# An antibody Fv against a Candidatus Binatus endonuclease domain-containing protein

Target sequence, possibly one domain of the full protein: MPSSESSHETARKLRRQQTAAEQILWRHLRGRRICNAKFRRQFPIGPYFTDFCSIERRVIVELDGSQHADHSGDDEVRTSYLISRGYLVLRFWNDQVLKSADAVLAGIEKVLSLDSSES

Starting Fv, heavy and light variable domains: VH: QVQLVQSGGEVKKPGASVKVSCKASGYNIAKYATSWVRQAPGQGLEWMGWIIFYRGITKYAQKVQGRVSMTIDTHTSTANMELRSLRSDDTAVYYCAKDLPKWSIYDDYYGLDVWGQGTTVTVSS VL: DVVMTQSPLSLPVTLGQPASISCRSSQSLLGSSGYNYLSWFQQRPGQSPRRLIYKASNRDSGVPDRFSGSGSGTDFTLKISRVEAEDVGVYYCMQDLDFPYTFGGGTKVEIK

A model of the two together, with the target as the first chain:
């Protein structure tokens, strides 16, 4: 069945893209390279695992596997929980990281550079 | 249903302060930004400022910088704007609107999509 | 600050006829994302503004397809293919590429 094999191959491609996107981001986030912020990979907060988390900055960076993916009620509940714990959740598509890593990193840096004294 | 409901109109004297509240329902106010826009009688729209819950970060229009404070209360799902040292040219309808953080790159949504009903503030001597 | 200039300021239109509103920005609104940070709003008499168009050309849900936006960079257009009575009001363009957000001066559409 061609569509069945195509679905499995599509899923494998999406997983490879997610792994590659995570590796690209981690290379730039590790070692306090962006705004001296400490990021941890696959860090647990309550019942959820986060892709990248800076505890002291209260920033979570999440990579989503596909723009076609259903991000309905479960994603809303997870996001609301993380926000209730004081976190800002930045979400990017994997292919945005693969195609435009500089733009993604600039967005993360802009958040980490925000000066609350300007309120 | 996503909506913003604002506090009632007020009449103030010059030098006083006013606080306008904006209650959000149907979405998590802490996930989004809130912008404030005003409109003097017979005039166009003027952006006043923008706030996100994260670290209480705000941006204010230069014209009101130093006189305005914006807050978000996630317990009551309410954005508040206080304008101090009122002048007669502060007479306007004040709107809150649902907005996005400027650093988000989600392409499916842009800000100022939902507006409150407006709050008339009249400053008269 | 980005200056937004609308024309015309007043636009009397016959029912069923097209209307066109121009908006020009003092600098490009094309962001690094590849999108134009330009929105169109309608304000009917006595009402709050309502967003019609975002990203220069994307129609909001529930906005009739007679409304369309076009343009890129510094020049943008809102078109109403056939004006109806409920289209009376003031129309504003707005940029949100940079703070402060800035609006055009408005175009009053009225039926003649």
């Amino acid at each position: 069945m061609p569509s069945s094999e195509s679905s499995h191959e599509t899923a494998r491609k999406l997983r490879r893209q997610q792994t590659a996107a995570e590796q690209i981001l981690w290379r730039h986030l590790r070692g306090r390279r962006i705004c001296n912020a400490k990021f941890r990979r696959q860090f647990p907060i309550g019942p959820y695992f986060t892709d990248f988390c800076s505890i002291e900055r209260r920033v979570i960076v999440e990579l989503d596997g596909s723009q076609h993916a259903d991000h309905s009620g479960d994603d809303e509940v997870r996001t609301s929980y993380l926000i209730s714990r004081g976190y800002l959740v930045l979400r990017f598509w994997n292919d945005q990281v693969l195609k435009s890593a500089d733009a993604v990193l600039a967005g993360i840096e802009k958040v980490l550079s925000l000066d609350s004294s300007e309120s | 249903q996503v909506q913003l409901v604002q506090s009632g109109g007020e009449v103030k004297k010059p030098g006083a302060s006013v606080k306008v509240s904006c209650k959000a329902s149907g979405y998590n106010i802490a996930k989004y930004a809130t912008s404030w826009v005003r409109q003097a009688p017979g005039q166009g729209l003027e952006w006043m400022g923008w706030i996100i819950f994260y670290r209480g970060i705000t941006k204010y229009a230069q014209k009101v910088q130093g006189r305005v404070s914006m807050t978000i209360d996630t317990h009551t799902s309410t954005a508040n704007m206080e304008l101090r040292s009122l002048r007669s040219d502060d007479t306007a309808v004040y709107y809150c609107a649902k907005d996005l953080p400027k650093w988000s790159i989600y392409d499916d949504y842009y800000g100022l999509d939902v507006w409150g009903q407006g709050t008339t503030v009249t400053v008269s001597s | 600050d980005v200056v937004m200039t609308q024309s015309p300021l007043s636009l009397p239109v016959t029912l069923g006829q097209p209307a066109s509103i121009s908006c020009r920005s003092s600098q490009s609104l094309l962001g690094s994302s590849g999108y134009n940070y330009l929105s169109w709003f309608q304000q009917r008499p006595g009402q709050s503004p309502r967003r019609l168009i975002y990203k220069a050309s994307n129609r909001d849900s529930g906005v009739p397809d007679r409304f369309s936006g076009s343009g890129s960079g510094t020049d943008f257009t809102l078109k109403i293919s056939r004006v109806e009575a409920e289209d009376v009001g003031v129309y504003y363009c707005m940029q949100d590429l940079d703070f402060p957000y800035t609006f055009g001066g408005g175009t009053k559409v009225e039926i003649k």

The site on this endonuclease domain-containing protein combines strand residues, including Asp64 and Leu88 to Trp93, with helical surfaces around Ile83 and Leu114. The starting Fv lays CDR-H3 against the strands, with CDR-H1 near target Ile83 and CDR-H2 reaching target Arg57 and Leu114. Residues are numbered sequentially along each chain, not by an antibody scheme.

All structures and binding effects here come from computation, not experiment. Each design is compared with the parent sequence, meaning the best one so far.

## CDR-H3, CDR-L1 and the CDR-H2 turn

The mutant heavy Tyr106Trp/light Ser33Met shows enhanced predicted binding and becomes the parent sequence. Heavy Tyr106 hydrogen-bonds to target Asp64 and rests against Arg91 and Trp93; tryptophan keeps only the Trp93 contact, and heavy Ile105 loses target Phe92. Light Met33 reaches target Ala103, where serine had no lasting contact. This new nonpolar contact may outweigh the losses, but the substitutions are not tested separately.

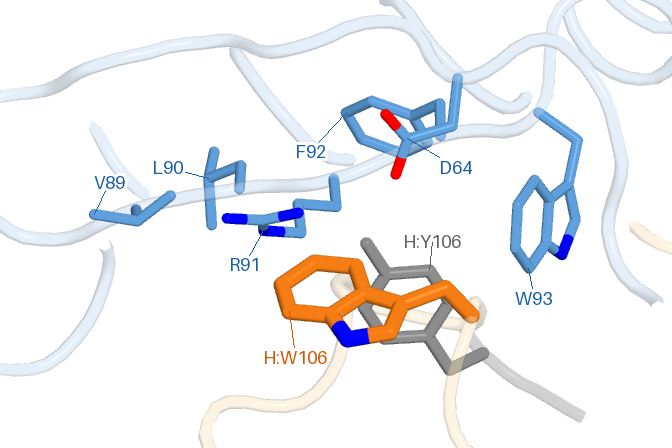
Heavy Tyr106Trp near target Asp64, Arg91 and Trp93, with the old side chain gray, the new one orange and target residues blue. The close-ups each come from a single predicted structure, whose polar contacts are dashed; only those that persist from model to model count as bonds in the text.

When heavy Arg55Asn is introduced into the parent sequence, predicted binding is greatly weakened. This CDR-H2 arginine only grazes target Arg57, yet with asparagine the Fv cannot be placed reliably. So slight a contact does not explain the loss.

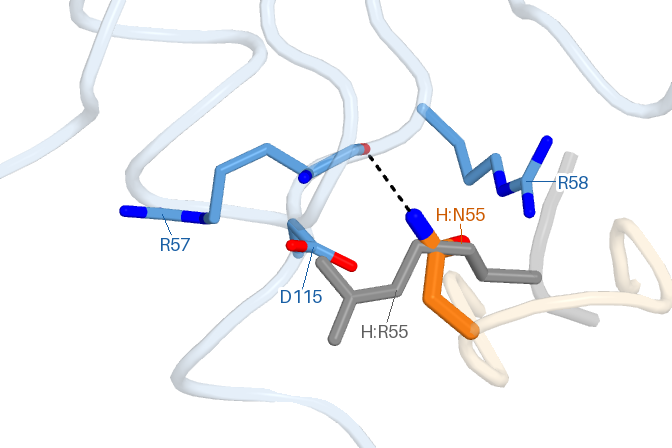
Heavy Arg55Asn with target Arg57, Arg58 and Asp115.

Carrying heavy Ser104Arg/Ile105Leu, the Fv is expected to bind much like the parent sequence, which stays in place. Serine's faint contact with target Arg91 and isoleucine's packing against target Gln96 both disappear, and neither replacement settles on the target. The old contacts probably contribute little.

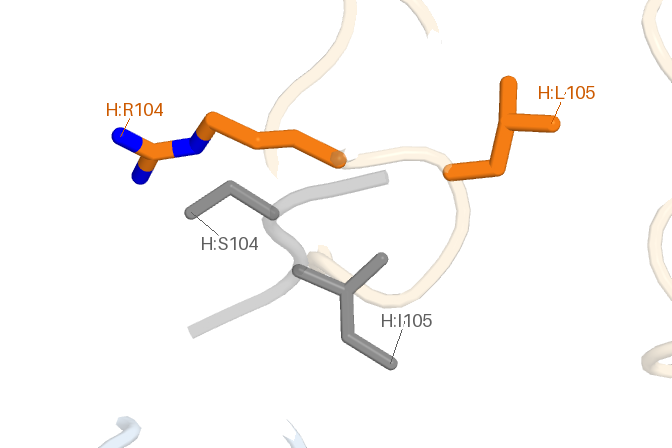
Heavy Ser104Arg/Ile105Leu, with the old binder overlaid on the new placement and no target residue near enough to draw.

Against the target, the form with heavy Ile105Tyr/Trp106Arg and light Leu97Gln performs better in prediction and becomes the parent sequence. Where isoleucine only leaned on target Gln96, heavy Tyr105 hydrogen-bonds to it through the backbone and packs against Phe92. Heavy Arg106 extends tryptophan's Trp93 contact to target Arg91 and Phe92 and forms a salt bridge with Asp64, which may offset the nearby positive charge of Arg91. Heavy Arg106 and Ser104 also hydrogen-bond to the target Arg91 backbone. Light 97 makes no stable contact before or after. The gain belongs to the three substitutions together.

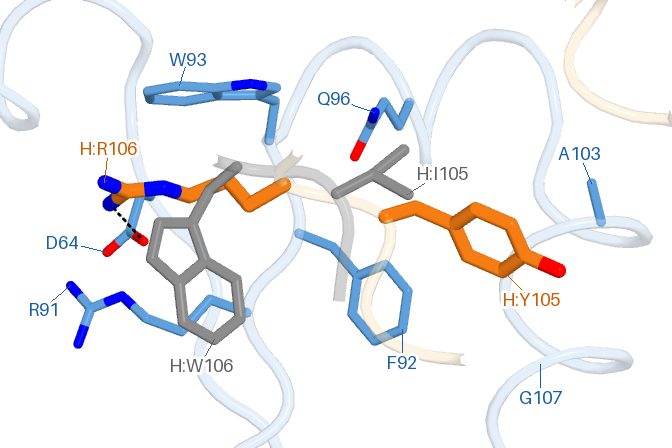
Heavy Ile105Tyr/Trp106Arg with target Asp64, Arg91, Phe92, Trp93 and Gln96.

For this binder, heavy Ser104Asp is predicted to help binding and is carried into the parent sequence. Serine's hydrogen bond to the target Arg91 backbone gives way to aspartate packing against that residue. Backbone pairing with Arg91 is lost at heavy Arg106 and gained at heavy Trp103, which also picks up target Leu88. The loop may simply sit better along the strand. A negative charge could suit Arg91, but no salt bridge appears, and arginine was tolerated at heavy 104 earlier.

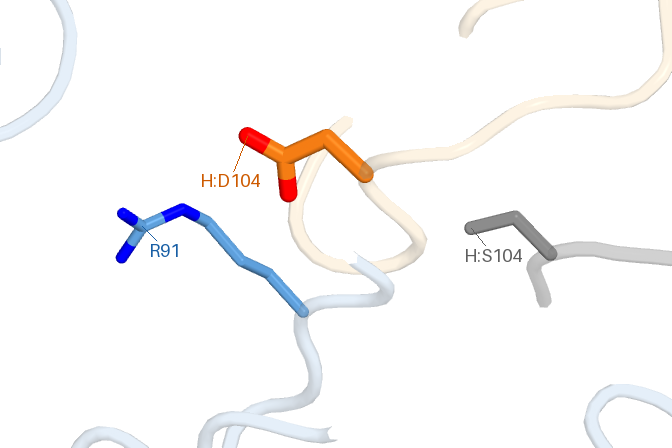
Heavy Ser104Asp beside target Arg91, with the old binder overlaid on the new placement.

## CDR-H2 and CDR-H3 along the C-terminal helix

In our computational screen, heavy Ile57Leu is predicted to weaken binding. Isoleucine in CDR-H2 touches target Leu114 and Glu118, while leucine keeps only Leu114. The two are equal in size, so the position of the branch probably matters.

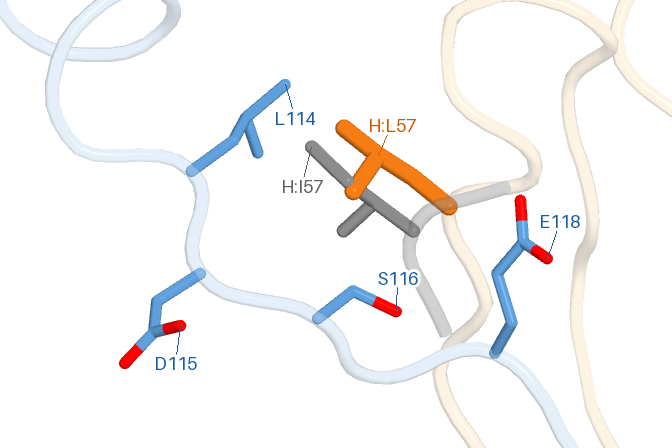
Heavy Ile57Leu with target Leu114 and Glu118.

The heavy Lys102Trp mutant has sharply diminished predicted binding. This CDR-H3 lysine has no persistent target contact. Tryptophan reaches target Lys110, but the Fv shifts and heavy Tyr54 loses target Val59. The bulky ring seems to gain its contact at the expense of the overall fit.

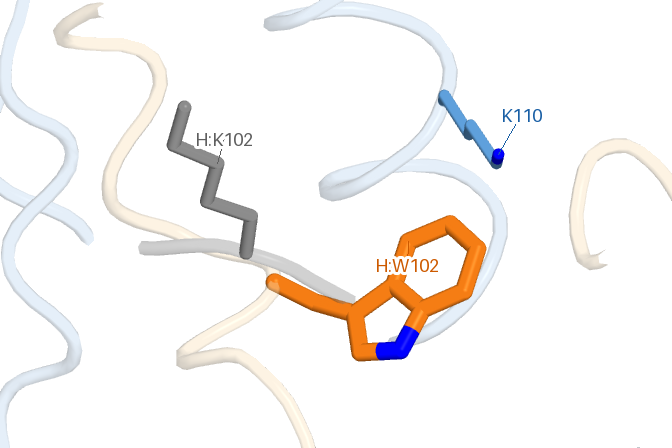
Heavy Lys102Trp beside target Lys110.

When heavy Gly56Ser/Ile57Phe/Asp104Val is introduced, modelled binding is much weaker. Heavy 56 loses its marginal contact with target Glu118, and heavy Phe57 keeps Leu114 but trades Glu118 for Asp115. Heavy Val104 only brushes target Leu90 and Arg91, where aspartate packed against Arg91. Heavy Arg55 also loses its packing with target Asp115, and heavy Trp103 its backbone bond to Arg91. With both loops disturbed, no single substitution can be blamed.

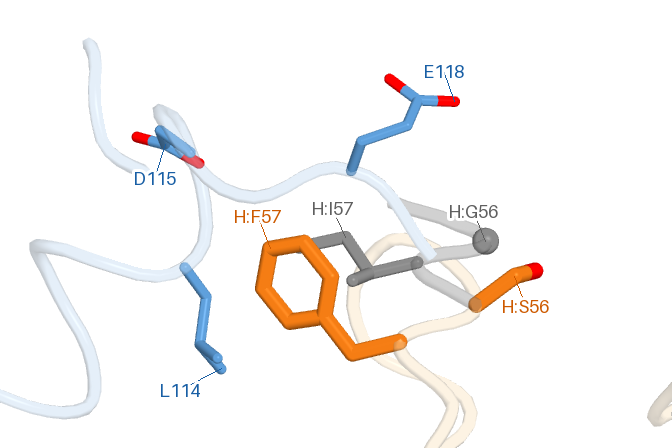
Heavy Gly56Ser/Ile57Phe with target Leu114, Asp115 and Glu118.

Carrying heavy Lys59Arg/Lys102Trp, the Fv is expected to bind far worse than the parent sequence. Heavy Lys59 hydrogen-bonds to target Ser117, whereas arginine merely skims Ser117 and Leu114. Heavy Trp102 hardly reaches target Leu114, and the Fv shifts again. Since Lys102Trp is costly alone, the effect of Lys59Arg remains unclear.

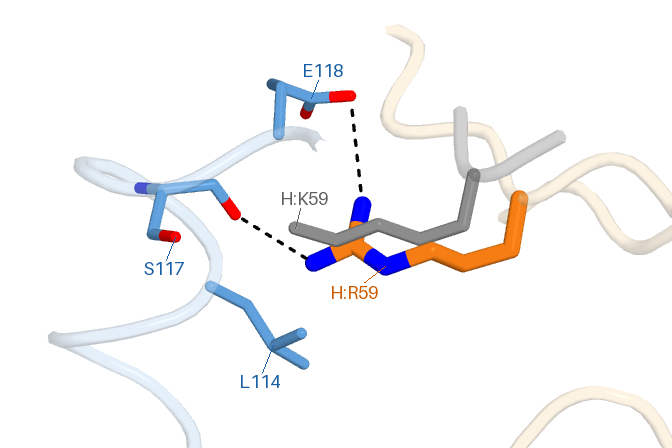
Heavy Lys59Arg with target Leu114, Ser117 and Glu118.

The heavy Lys102His/Trp103Asn form performs worse than the parent sequence in prediction. Histidine adds packing and a hydrogen bond with target Lys110. Asparagine preserves tryptophan's backbone bond to target Arg91 and its Leu88 contact, but loses Leu90 and Val111. A small polar side chain probably covers this hydrophobic patch poorly, although histidine may share the cost.

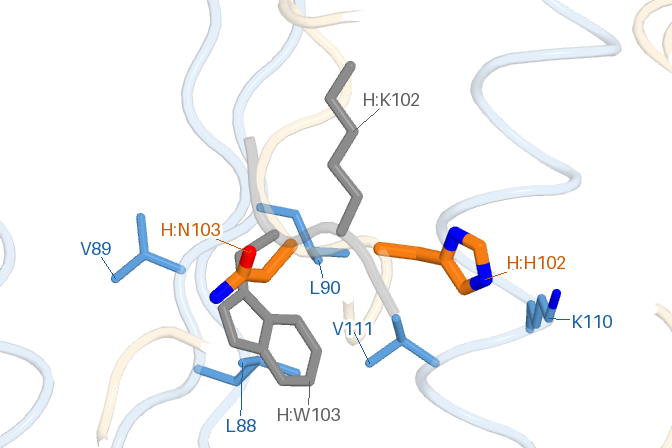
Heavy Lys102His/Trp103Asn with target Leu88, Leu90, Lys110 and Val111.

## The CDR-H3 tip and CDR-H1

For this binder, heavy Asn28Arg/Arg106Leu is predicted to hinder binding severely. In CDR-H1, arginine turns a glancing contact with target Ser80 into packing and a hydrogen bond. In the current parent sequence, heavy Arg106 forms salt bridges with target Asp64 and Asp75 and a backbone hydrogen bond with Trp93. Leucine loses these while still lying against target Arg91, Phe92 and Trp93, and heavy Asp104 leaves Arg91. The missing charge is a likely, though not isolated, cause.

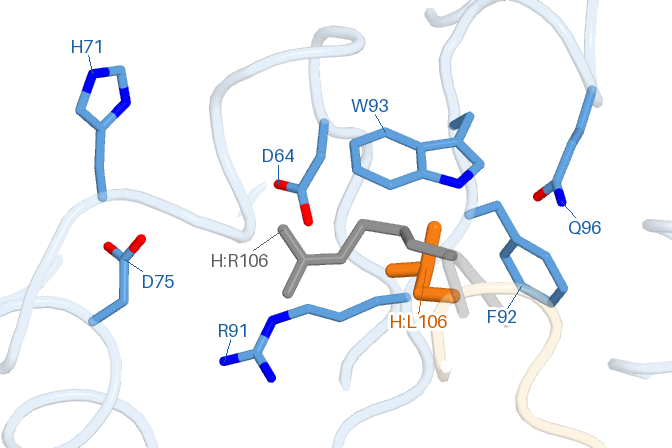
Heavy Arg106Leu with target Asp64, Asp75, Arg91, Phe92 and Trp93.

Our screen predicts that heavy Arg106Trp weakens binding greatly. Tryptophan retains target Arg91 and Trp93 but loses Phe92 and both salt bridges. Heavy Trp103 and Tyr105 lose their backbone bonds to target Arg91, and heavy Asp104 its packing there. Although tryptophan was part of an earlier improvement, arginine appears to anchor the present loop far better.

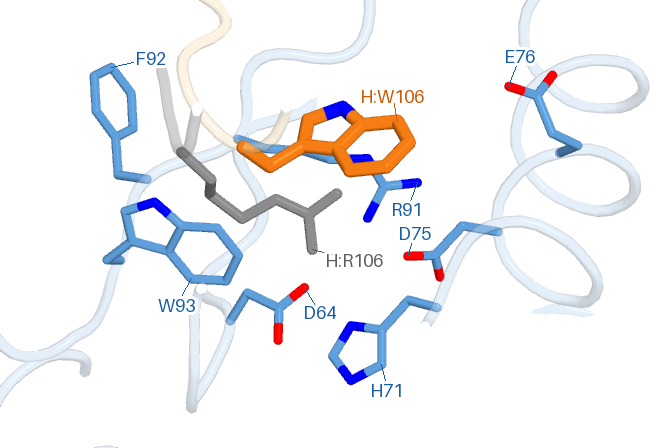
Heavy Arg106Trp with target Asp64, Asp75, Arg91 and Trp93.

In the heavy Arg106Gln mutant, computed binding is strongly diminished. Glutamine hydrogen-bonds to target Asp64 and still packs against Arg91, Phe92 and Trp93, yet the salt bridges go and heavy residues 103 to 105 lose the same Arg91 contacts. A neutral hydrogen bond seems a poor replacement for arginine's charge and reach.

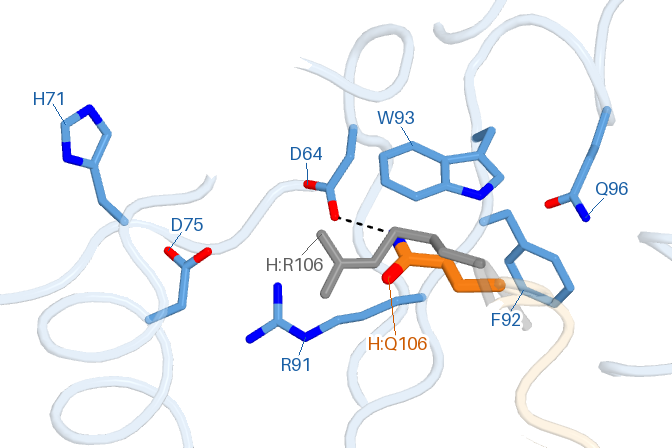
Heavy Arg106Gln with target Asp64, Asp75, Arg91 and Trp93.

## CDR-H2, CDR-H1 and the CDR-H3 flank

When heavy Lys59Tyr enters the parent sequence, predicted binding is weakened. Lysine's hydrogen bond to target Ser117 is lost, and tyrosine finds no lasting partner. Heavy Asn28 gains a hydrogen bond to target Ser80, but heavy Tyr54 loses Val59. Lysine's slim, flexible chain may reach Ser117 more easily than a ring can.

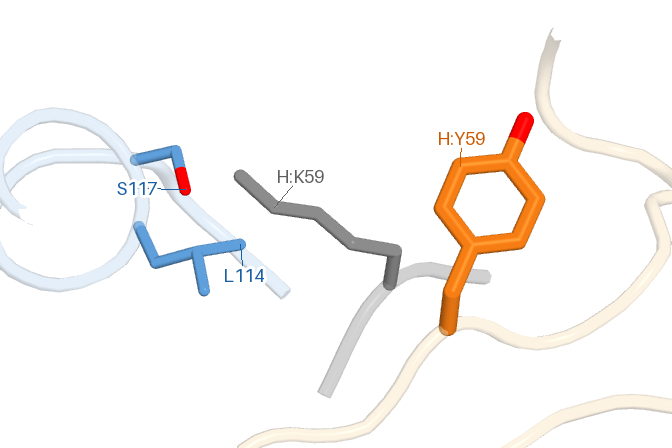
Heavy Lys59Tyr with target Leu114 and Ser117.

Carrying heavy Lys31Leu/Tyr54His/Lys102Trp, the Fv is expected to bind far worse, and no dependable complex emerges. In the parent sequence, heavy Lys31 forms a salt bridge with target Glu76 and lies against Thr79 and Ile83. Heavy Tyr54 hydrogen-bonds to the target Arg57 backbone and covers Arg58, Val59 and Leu88. Leucine removes the charge and histidine shortens the reach, but Lys102Trp prevents a separate verdict on either.

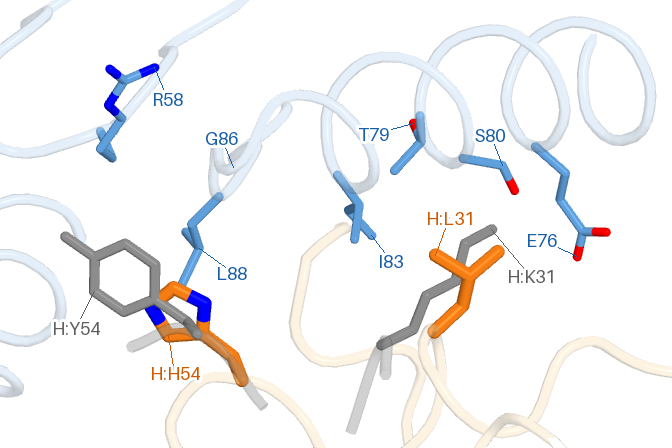
Heavy Lys31Leu/Tyr54His with target Arg58, Glu76, Thr79, Ile83 and Leu88.

## The interface as a whole

The best design carries heavy Ser104Asp/Ile105Tyr/Tyr106Arg and light Ser33Met/Leu97Gln. It is predicted to bind far better than the starting Fv, with moderate confidence in the modelled interface.

Final sequence: VH: QVQLVQSGGEVKKPGASVKVSCKASGYNIAKYATSWVRQAPGQGLEWMGWIIFYRGITKYAQKVQGRVSMTIDTHTSTANMELRSLRSDDTAVYYCAKDLPKWDYRDDYYGLDVWGQGTTVTVSS VL: DVVMTQSPLSLPVTLGQPASISCRSSQSLLGSMGYNYLSWFQQRPGQSPRRLIYKASNRDSGVPDRFSGSGSGTDFTLKISRVEAEDVGVYYCMQDQDFPYTFGGGTKVEIK

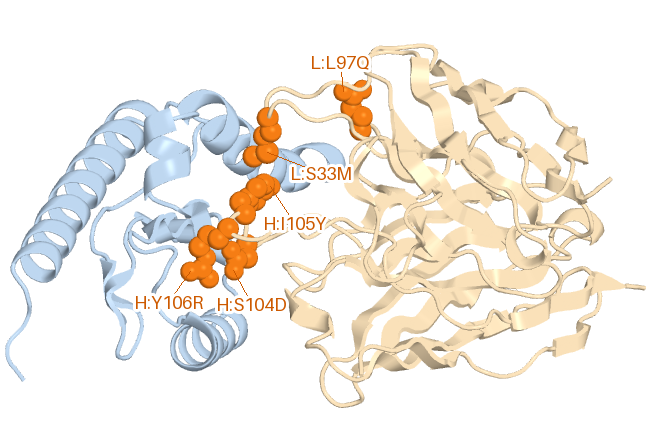
The final complex, with the target pale blue, the Fv pale orange and side chains that differ from the start as orange spheres.

The predictions favor a CDR-H3 that pairs with the target backbone at Arg91. The clearest preference is for arginine at heavy 106, bridging target Asp64 and Asp75. Aspartate is favored over serine at heavy 104. With less direct evidence, they favor large aromatics at heavy 103, over target Leu88, Leu90 and Val111, and at heavy 105, against Phe92, plus light Met33 on target Ala103.

In CDR-H2, they favor keeping heavy Arg55, which in the final model forms a salt bridge with target Asp115, along with branched Ile57 against target Leu114 and Glu118 and Lys59 beside target Ser117. Heavy Lys31 and Tyr54 complete the modelled interface but are never varied alone. The predictions argue against neutral replacements for heavy Arg106 or Arg55, tryptophan at heavy 102, and new peripheral contacts that come with a disturbed central loop.